# Nanobody substitutions at an interface with AP complex subunit sigma

The target is AP complex subunit sigma.

Target sequence: MMLFMLLFSRQGKLRLQKWYMAYPDKVKKKITRELVTTILARKPKMCSFLEWKDCKIVYKRYASLYFCCAIEQNDNELLTLEIIHRYVELLDKYFGSVCELDIIFNFEKAYFILDELLIGGEIQETSKKNVLKAIASQDLLQEDEAVEGTLRDIGLL

Starting nanobody sequence: QVQLQESGGGLVQAGGSLRLSCAVSGSITTIEGMGWYRQAPGKQREFVASISSDGYTNYRDSVKGRFTISRDNAKNTVYLQMNSLKPEDTAVYYCNAIIDDPVDPMFHHIYWGQGTQVTVSS

Predicted structure:
Amino acid sequence: MMLFMLLFSRQGKLRLQKWYMAYPDKVKKKITRELVTTILARKPKMCSFLEWKDCKIVYKRYASLYFCCAIEQNDNELLTLEIIHRYVELLDKYFGSVCELDIIFNFEKAYFILDELLIGGEIQETSKKNVLKAIASQDLLQEDEAVEGTLRDIGLL
Amino acid sequence: QVQLQESGGGLVQAGGSLRLSCAVSGSITTIEGMGWYRQAPGKQREFVASISSDGYTNYRDSVKGRFTISRDNAKNTVYLQMNSLKPEDTAVYYCNAIIDDPVDPMFHHIYWGQGTQVTVSS
């Protein structure tokens, strides 16, 4: 089970956060500060995996963004890395690039893409065609400010 | 408190031009970027243009070559020059700003303006 996913810049600025476990806001901020600091301090040649507290961390940098997932000890790190690669491919297909600005100014769409890929921390859909089709349908519906606003408040203080 | 105020909207004939302005005031830390969105009646809000703190710009495909986003950092103001306007550009235009949290700049807040009406008649 994936516990959470964080996207952050090389400068340590949080750009997206998805939490699959219920944590208090203070705990989420502490986790974020510790992980961002730890990952940014690692040398470029260090592997994409690390042990952190009671979980495993899988991270990868694509362009200016770090993609960081926390998974349970019994979960598959290589599958988690494939989820990161798939998410990057979907963002690139939808936005034409994977950059910080696209995430910030299109955060609702970035969250929607992630939610098509994962529900409750479990893999749901891996077909790019099917995910892009769902995204196109969502463009006709509307943004869900109530739910996304709550999640943004936790991470977008 | 951070406030965003749009201005420059109005009624214009197709092929005309308008310049929108959005000024940020209040307790402002670092502005990481500003942008413009629009919402037509019965439609979802859509991205129009954005500009980062270092001047990097993005545009919606349907406005590229017609709209230009620019900024004046000294005034904390963003502008949207809209040329060759079409009836389909009719919408309420909203600006937003992405501003660092005053206590911890690892985090940010997104602030929205109230919107300004742009109406393009045929």
């Amino acid at each position: 089970m994936m516990l959470f996913m964080l996207l952050f810049s090389r400068q340590g600025k949080l750009r997206l956060q998805k939490w699959y476990m219920a944590y208090p806001d203070k705990v989420k901020k502490k986790i974020t500060r510790e992980l961002v600091t730890t990952i940014l301090a690692r040398k470029p040649k260090m592997c994409s995996f690390l042990e952190w507290k009671d979980c495993k961390i899988v991270y990868k940098r694509y362009a200016s963004l770090y993609f960081c997932c926390a998974i349970e000890q019994n979960d598959n790190e290589l599958l988690t890395l494939e989820i990161i690669h798939r998410y990057v491919e979907l963002l690139d297909k939808y936005f034409g690039s994977v950059c910080e600005l696209d995430i910030i100014f299109n955060f609702e769409k970035a969250y929607f893409i992630l939610d098509e890929l994962l529900i409750g921390g479990e893999i749901q859909e891996t077909s790019k065609k099917n995910v892009l089709k769902a995204i196109a349908s969502q463009d006709l519906l509307q943004e869900d400010e109530a739910v996304e606003g709550t999640l943004r408040d936790i991470g977008l203080l | 408190q951070v406030q965003l105020q749009e201005s420059g909207g109005g009624l214009v004939q197709a092929g005309g031009s308008l310049r929108l302005s959005c000024a940020v005031s209040g307790s402002i830390t670092t502005i990481e970027g500003m942008g413009w969105y629009r919402q037509a009646p019965g439609k979802q809000r859509e991205f129009v243009a954005s500009i980062s703190s270092d001047g990097y710009t993005n545009y919606r495909d349907s406005v590229k070559g017609r709209f230009t986003i620019s900024r004046d950092n000294a005034k904390n103001t963003v502008y949207l020059q809209m040329n060759s306007l079409k009836p389909e550009d009719t919408a309420v235009y909203y600006c937003n700003a992405i501003i660092d949290d005053p206590v911890d700049p690892m985090f940010h807040h997104i602030y929205w303006g109230q919107g300004t009406q742009v109406t393009v008649s045929s």

All structures and binding changes described here are a model's predictions, not measurements.

## CDR1 and the aromatic residues of CDR3

The first design combines p.Gly35Pro and p.Phe107Ile in the starting nanobody, our initial reference. Gly35, in CDR1, only grazes target Phe105, while Phe107, in CDR3, rests against target Leu14, Lys29 and Thr32. The pair is predicted to impair binding severely and is dropped. The model cannot place this variant with confidence, so there are no new contacts to read. Proline may distort the backbone, or isoleucine may fail to cover the surface the ring occupied, but the two effects cannot be separated.

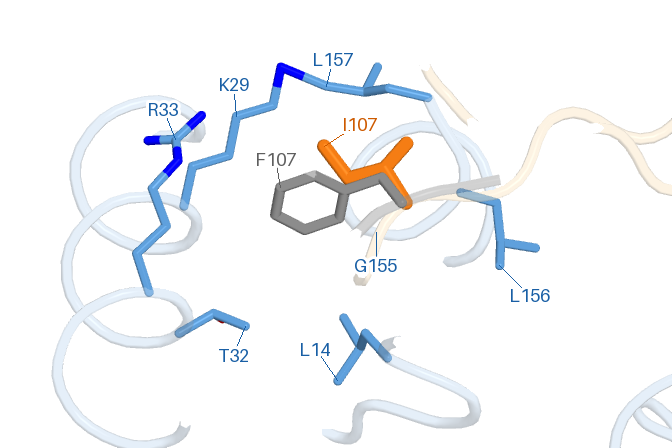
The p.Phe107Ile substitution, laid onto the reference pose near target Leu14, Lys29 and Thr32, with the old side chain gray, the new one orange and target residues blue. Throughout, dashed lines are the polar contacts of just the one model drawn; some don't hold up in repeat predictions, and the text doesn't count them.

Next, p.His108Phe replaces a CDR3 histidine that hydrogen-bonds to the backbone of target Leu14 and leans on target Arg15. Predicted affinity decreases, so histidine stays. The phenyl ring contacts target Leu14, Arg15 and Ile104 but cannot make the hydrogen bond, and the added packing apparently does not repay that loss.

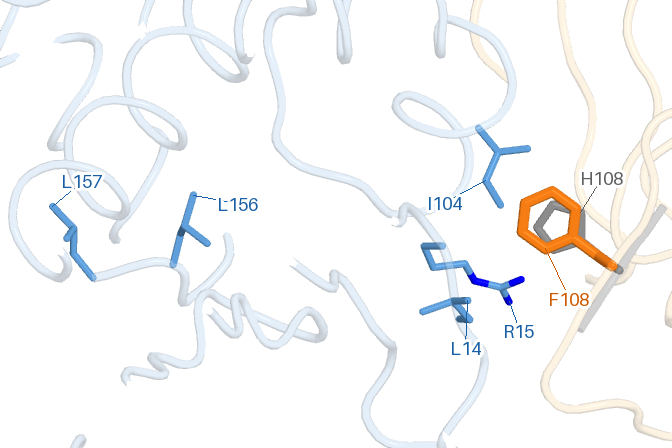
Binder p.His108Phe beside target Leu14, Arg15 and Ile104.

In CDR1, p.Met34Val shortens a residue that makes only glancing contact with target Phe105. Predicted binding is essentially unchanged, and the reference keeps methionine. Valine is just as marginal a contact, which suggests that neither side chain contributes much to the interface.

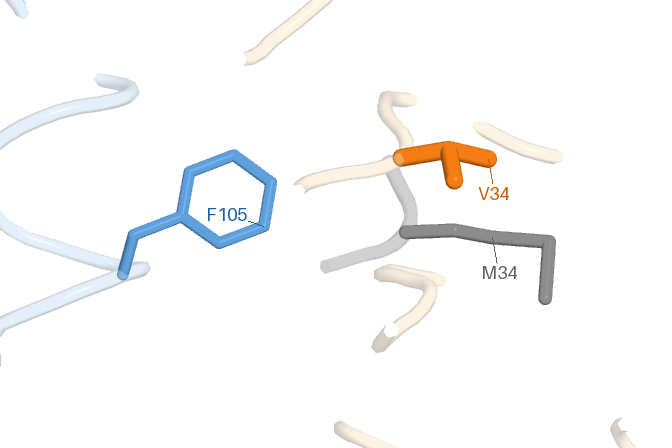
Binder p.Met34Val with target Phe105.

## CDR2 and the surface around target Phe105

The substitution p.Asn58Arg lengthens a CDR2 side chain that scarcely reaches target Asp102. It is predicted to improve binding, and this design becomes the reference. Arg58 forms a salt bridge with target Asp102 and hydrogen-bonds to the backbone of target Phe95, Gly96 and Ser97. The pose shifts, and the salt bridge from framework Arg45 to target Glu108 is lost. The trade probably pays because arginine has the reach, charge and hydrogen-bond donors to engage a carboxylate and the neighboring backbone together.

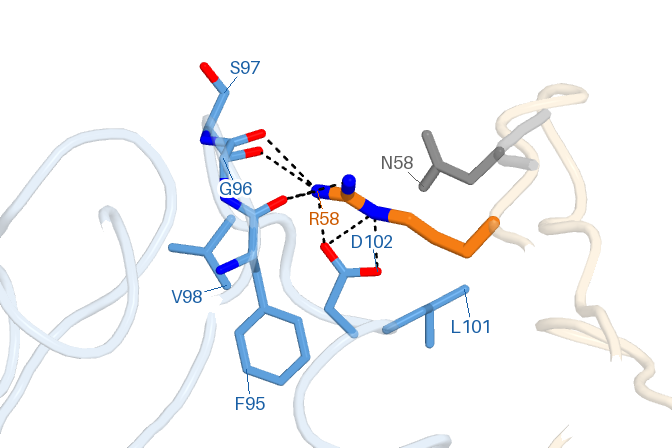
Binder p.Asn58Arg with target Phe95, Gly96, Ser97 and Asp102.

Also in CDR2, p.Ser50Thr adds a methyl group to a serine lying against target Phe105. By the model, this design is less likely to bind, and it is set aside. Thr50 still touches the same ring, so the contacts do not explain the decline. There may simply be little room for a branched side chain.

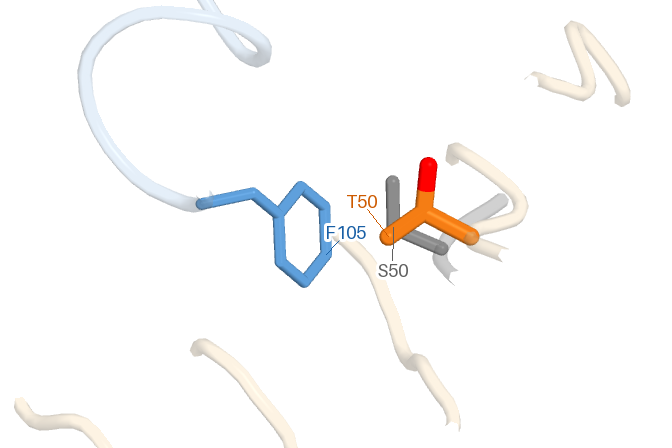
Binder p.Ser50Thr next to target Phe105.

Two CDR3 substitutions then come together, p.Ile98Phe and p.Phe107Asn. Binder Ile98 sits against target Ile104 and Phe105, and binder Phe107 covers target Leu14, Lys29 and Thr32. Predicted affinity falls sharply, and neither is kept. No reliable pose emerges. A ring at position 98 could crowd the interface, while asparagine at 107 gives up a broad nonpolar surface. Both designs that remove binder Phe107 fare very poorly, which hints that its ring matters, although each carries a second substitution that could be responsible.

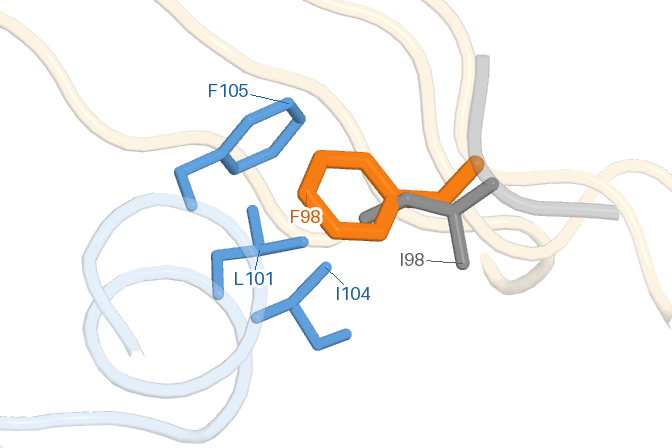
Binder p.Ile98Phe with target Leu101, Ile104 and Phe105.

## CDR3 along target Lys13, Leu14 and Arg33

With p.Pro105Asp, a charge replaces a CDR3 proline whose backbone hydrogen-bonds to target Lys13. The model finds binding about as likely as before, and proline is retained. Aspartate preserves the backbone bond and adds a salt bridge to the same lysine. That may be worth little because binder Glu32 and Asp100 already pair with this lysine in the starting structure, and because charged groups must shed water to meet.

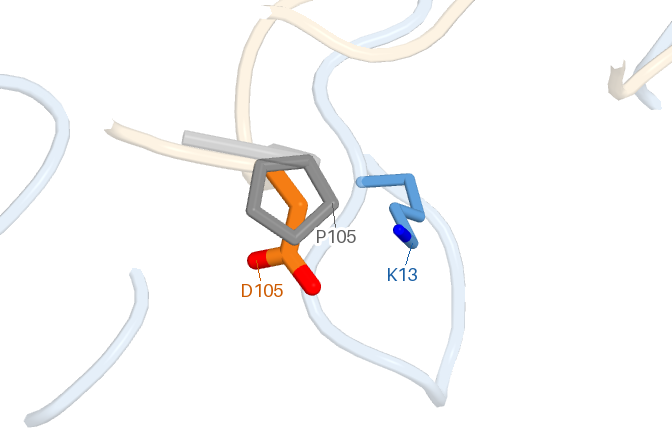
Binder p.Pro105Asp beside target Lys13.

One residue earlier, p.Asp104Phe removes the carboxylate that forms a salt bridge with target Arg33. Predicted affinity holds about level, and the reference stands. The pose shifts, with both the new Phe104 and binder Phe107 lying against that arginine. Aromatic rings can pack well on an arginine side chain, so these contacts plausibly make up for the missing ion pair.

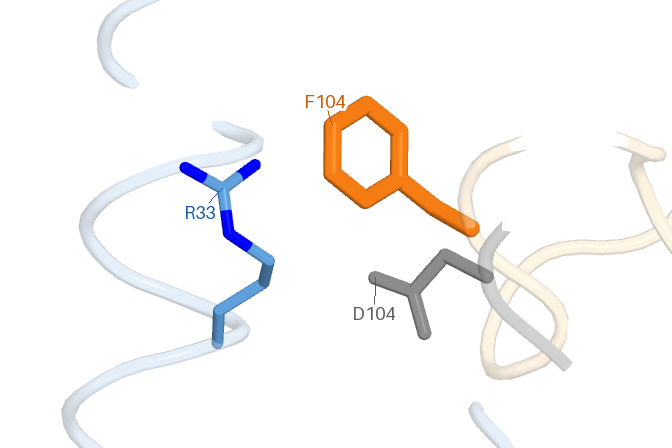
Binder p.Asp104Phe beside target Arg33.

The next design carries p.Met106Ile. This CDR3 methionine makes a main-chain hydrogen bond with the backbone of target Leu14, while its side chain meets Thr32, Arg33 and Val36 on a target helix. Predicted affinity increases, and Ile106 joins Arg58 in the reference. Isoleucine keeps the backbone bond but, of those helix residues, contacts only Arg33, so broader packing cannot explain the gain. Perhaps the less flexible, β-branched residue favors the extended conformation needed for backbone pairing.

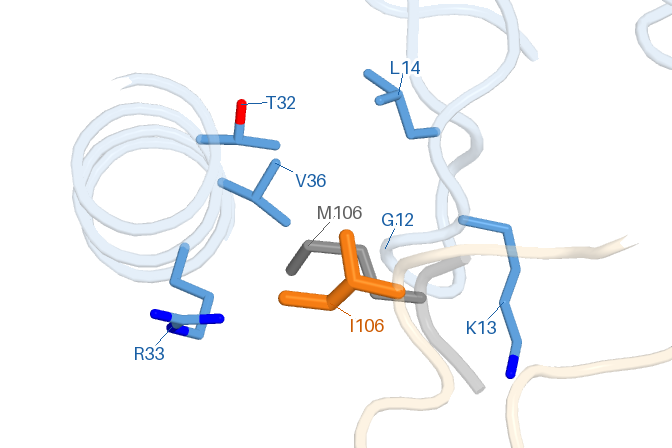
Binder p.Met106Ile with target Leu14, Thr32, Arg33 and Val36.

On that background, p.Gly35Ile is paired with p.Ile106Leu. Binder Gly35 just brushes target Phe105, and binder Ile106 bonds to the backbone of target Leu14 and touches target Arg33. This design is far less likely to bind, by the model, and is discarded. Its pose is too uncertain to interpret. Leucine loses the β-branch, but unbranched methionine was tolerated at 106, so added bulk at 35 is a reasonable suspect. That would fit the earlier proline design too, though Gly35 is never changed alone.

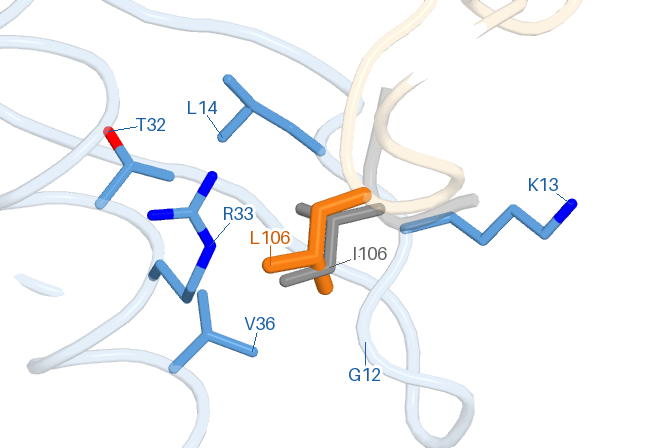
Binder p.Ile106Leu with target Leu14, Thr32, Arg33 and Val36.

Further along CDR3, p.His109Asn alters a residue with no persistent contact to the target. It is predicted to impair binding and is not carried forward. Asparagine makes no lasting contact either, leaving the result unexplained by the interface itself. The histidine might help support the shape of the loop.

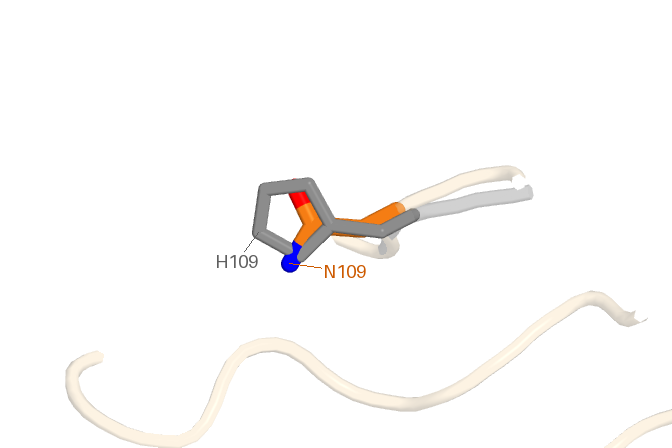
Binder p.His109Asn, with no target residue close enough to be drawn.

## The polar contacts of CDR1 and CDR2, and the base of CDR3

In CDR1, p.Glu32Asp shortens an acid that forms salt bridges with target Lys13 and Arg15 and also lies along that lysine. Predicted affinity decreases, so glutamate remains. Asp32 keeps both salt bridges but loses the packing against target Lys13. The extra methylene of glutamate probably lets the charges meet with better geometry, as well as offering some nonpolar contact.

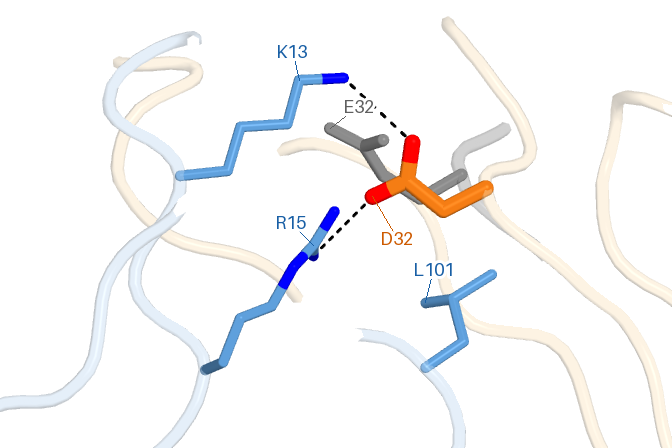
Binder p.Glu32Asp with target Lys13, Arg15 and Leu101.

Combining p.Tyr56Arg with p.Arg58Asn effectively moves the arginine along CDR2. In the reference, Tyr56 rests on target Cys99, and Arg58 engages target Asp102 and the backbone from Phe95 to Ser97. The combination is predicted to impair binding, and the reference is unchanged. Arg56 maintains the contact with target Cys99, whereas Asn58 offers only a hydrogen bond to target Asp102. Losing the Arg58 network is the likelier cause, given the predicted gain when that arginine was introduced alone.

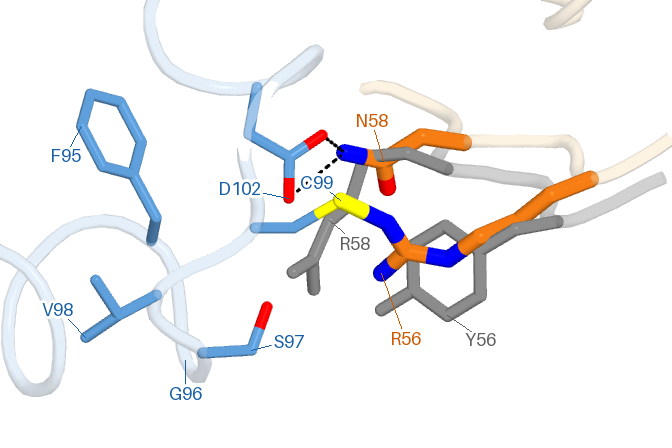
Binder p.Arg58Asn and p.Tyr56Arg with target Phe95, Gly96, Ser97, Cys99 and Asp102.

Another design pairs p.Tyr56Arg with p.Asn96Met, leaving Arg58 in place. Binder Tyr56 contacts target Cys99, and Asn96, at the base of CDR3, hardly reaches target Phe105. By the model, this design is more likely to bind, and it becomes the reference with both substitutions. Arg56 again lies against target Cys99, and Met96 now packs against target Phe105. A flexible nonpolar side chain suits that ring, making methionine an attractive explanation, but neither substitution is tested alone and the credit belongs to the pair.

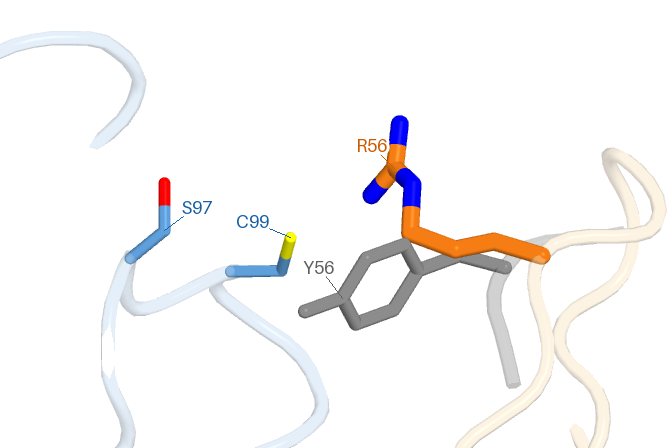
Binder p.Tyr56Arg near target Ser97 and Cys99.

Back in CDR1, p.Glu32Leu removes the charge from a residue that, in this reference, forms a salt bridge with target Arg15. Predicted affinity drops steeply, and the substitution is rejected. Leu32 contacts target Leu101 instead, and elsewhere binder Arg58 loses its packing against target Asp102. Taken with the milder decline for aspartate, this suggests that position 32 needs a negative charge above all, and then the length to place it well.

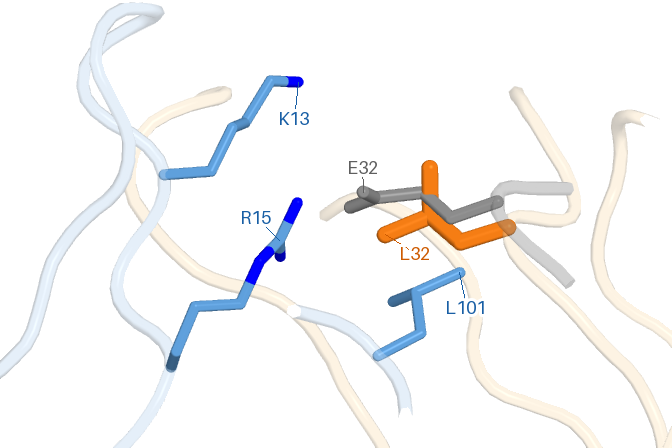
Binder p.Glu32Leu with target Lys13, Arg15 and Leu101.

## The interface as a whole

The best design carries p.Tyr56Arg, p.Asn58Arg, p.Asn96Met and p.Met106Ile. Together they are predicted to improve binding greatly over the starting nanobody, and the modelled interface is confident.

Final nanobody sequence: QVQLQESGGGLVQAGGSLRLSCAVSGSITTIEGMGWYRQAPGKQREFVASISSDGRTRYRDSVKGRFTISRDNAKNTVYLQMNSLKPEDTAVYYCMAIIDDPVDPIFHHIYWGQGTQVTVSS

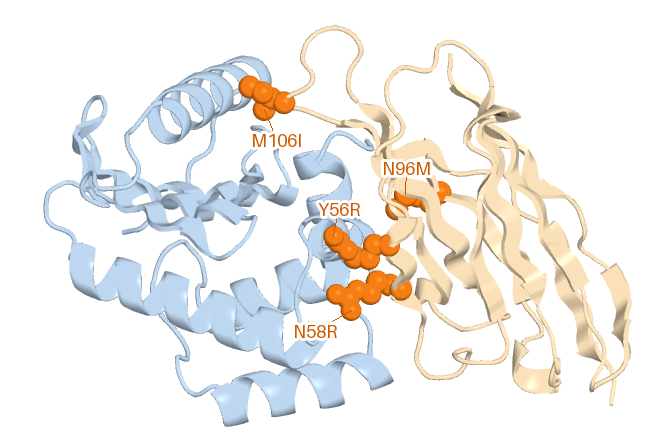
The whole final complex, with the target pale blue, the binder pale orange and the side chains that differ from the start shown as orange spheres.

The predictions favor a binder that fits closely around target Phe105. Binder Tyr37, Phe47, Ser50, Met96 and Ile98 surround that ring, mostly with aromatic or aliphatic side chains. Serine is preferred to threonine at 50, and keeping Gly35 and Ile98 is prudent, although the evidence for those two comes only from paired substitutions.

Along CDR3, the model favors hydrogen bonds to the backbone of target Leu14, with isoleucine at binder position 106 and histidine at 108. Binder Phe107 is probably best left against target Leu14, Lys29 and Thr32, and binder His109 is preferred to asparagine despite making no steady contact. Binder positions 104 and 105 tolerate the replacements tried, without predicted benefit.

Among the charged contacts, the predictions favor long, complementary side chains: binder Glu32 facing target Arg15, and binder Arg58 reaching target Asp102 and the nearby backbone. Arginine at binder position 56 is compatible with packing on target Cys99 but does not appear to stand in for Arg58. The changes to avoid, by the model, are shortening or neutralizing Glu32 and Arg58, trading the His108 hydrogen bond for nonpolar contact, and probably enlarging the small residues beside target Phe105.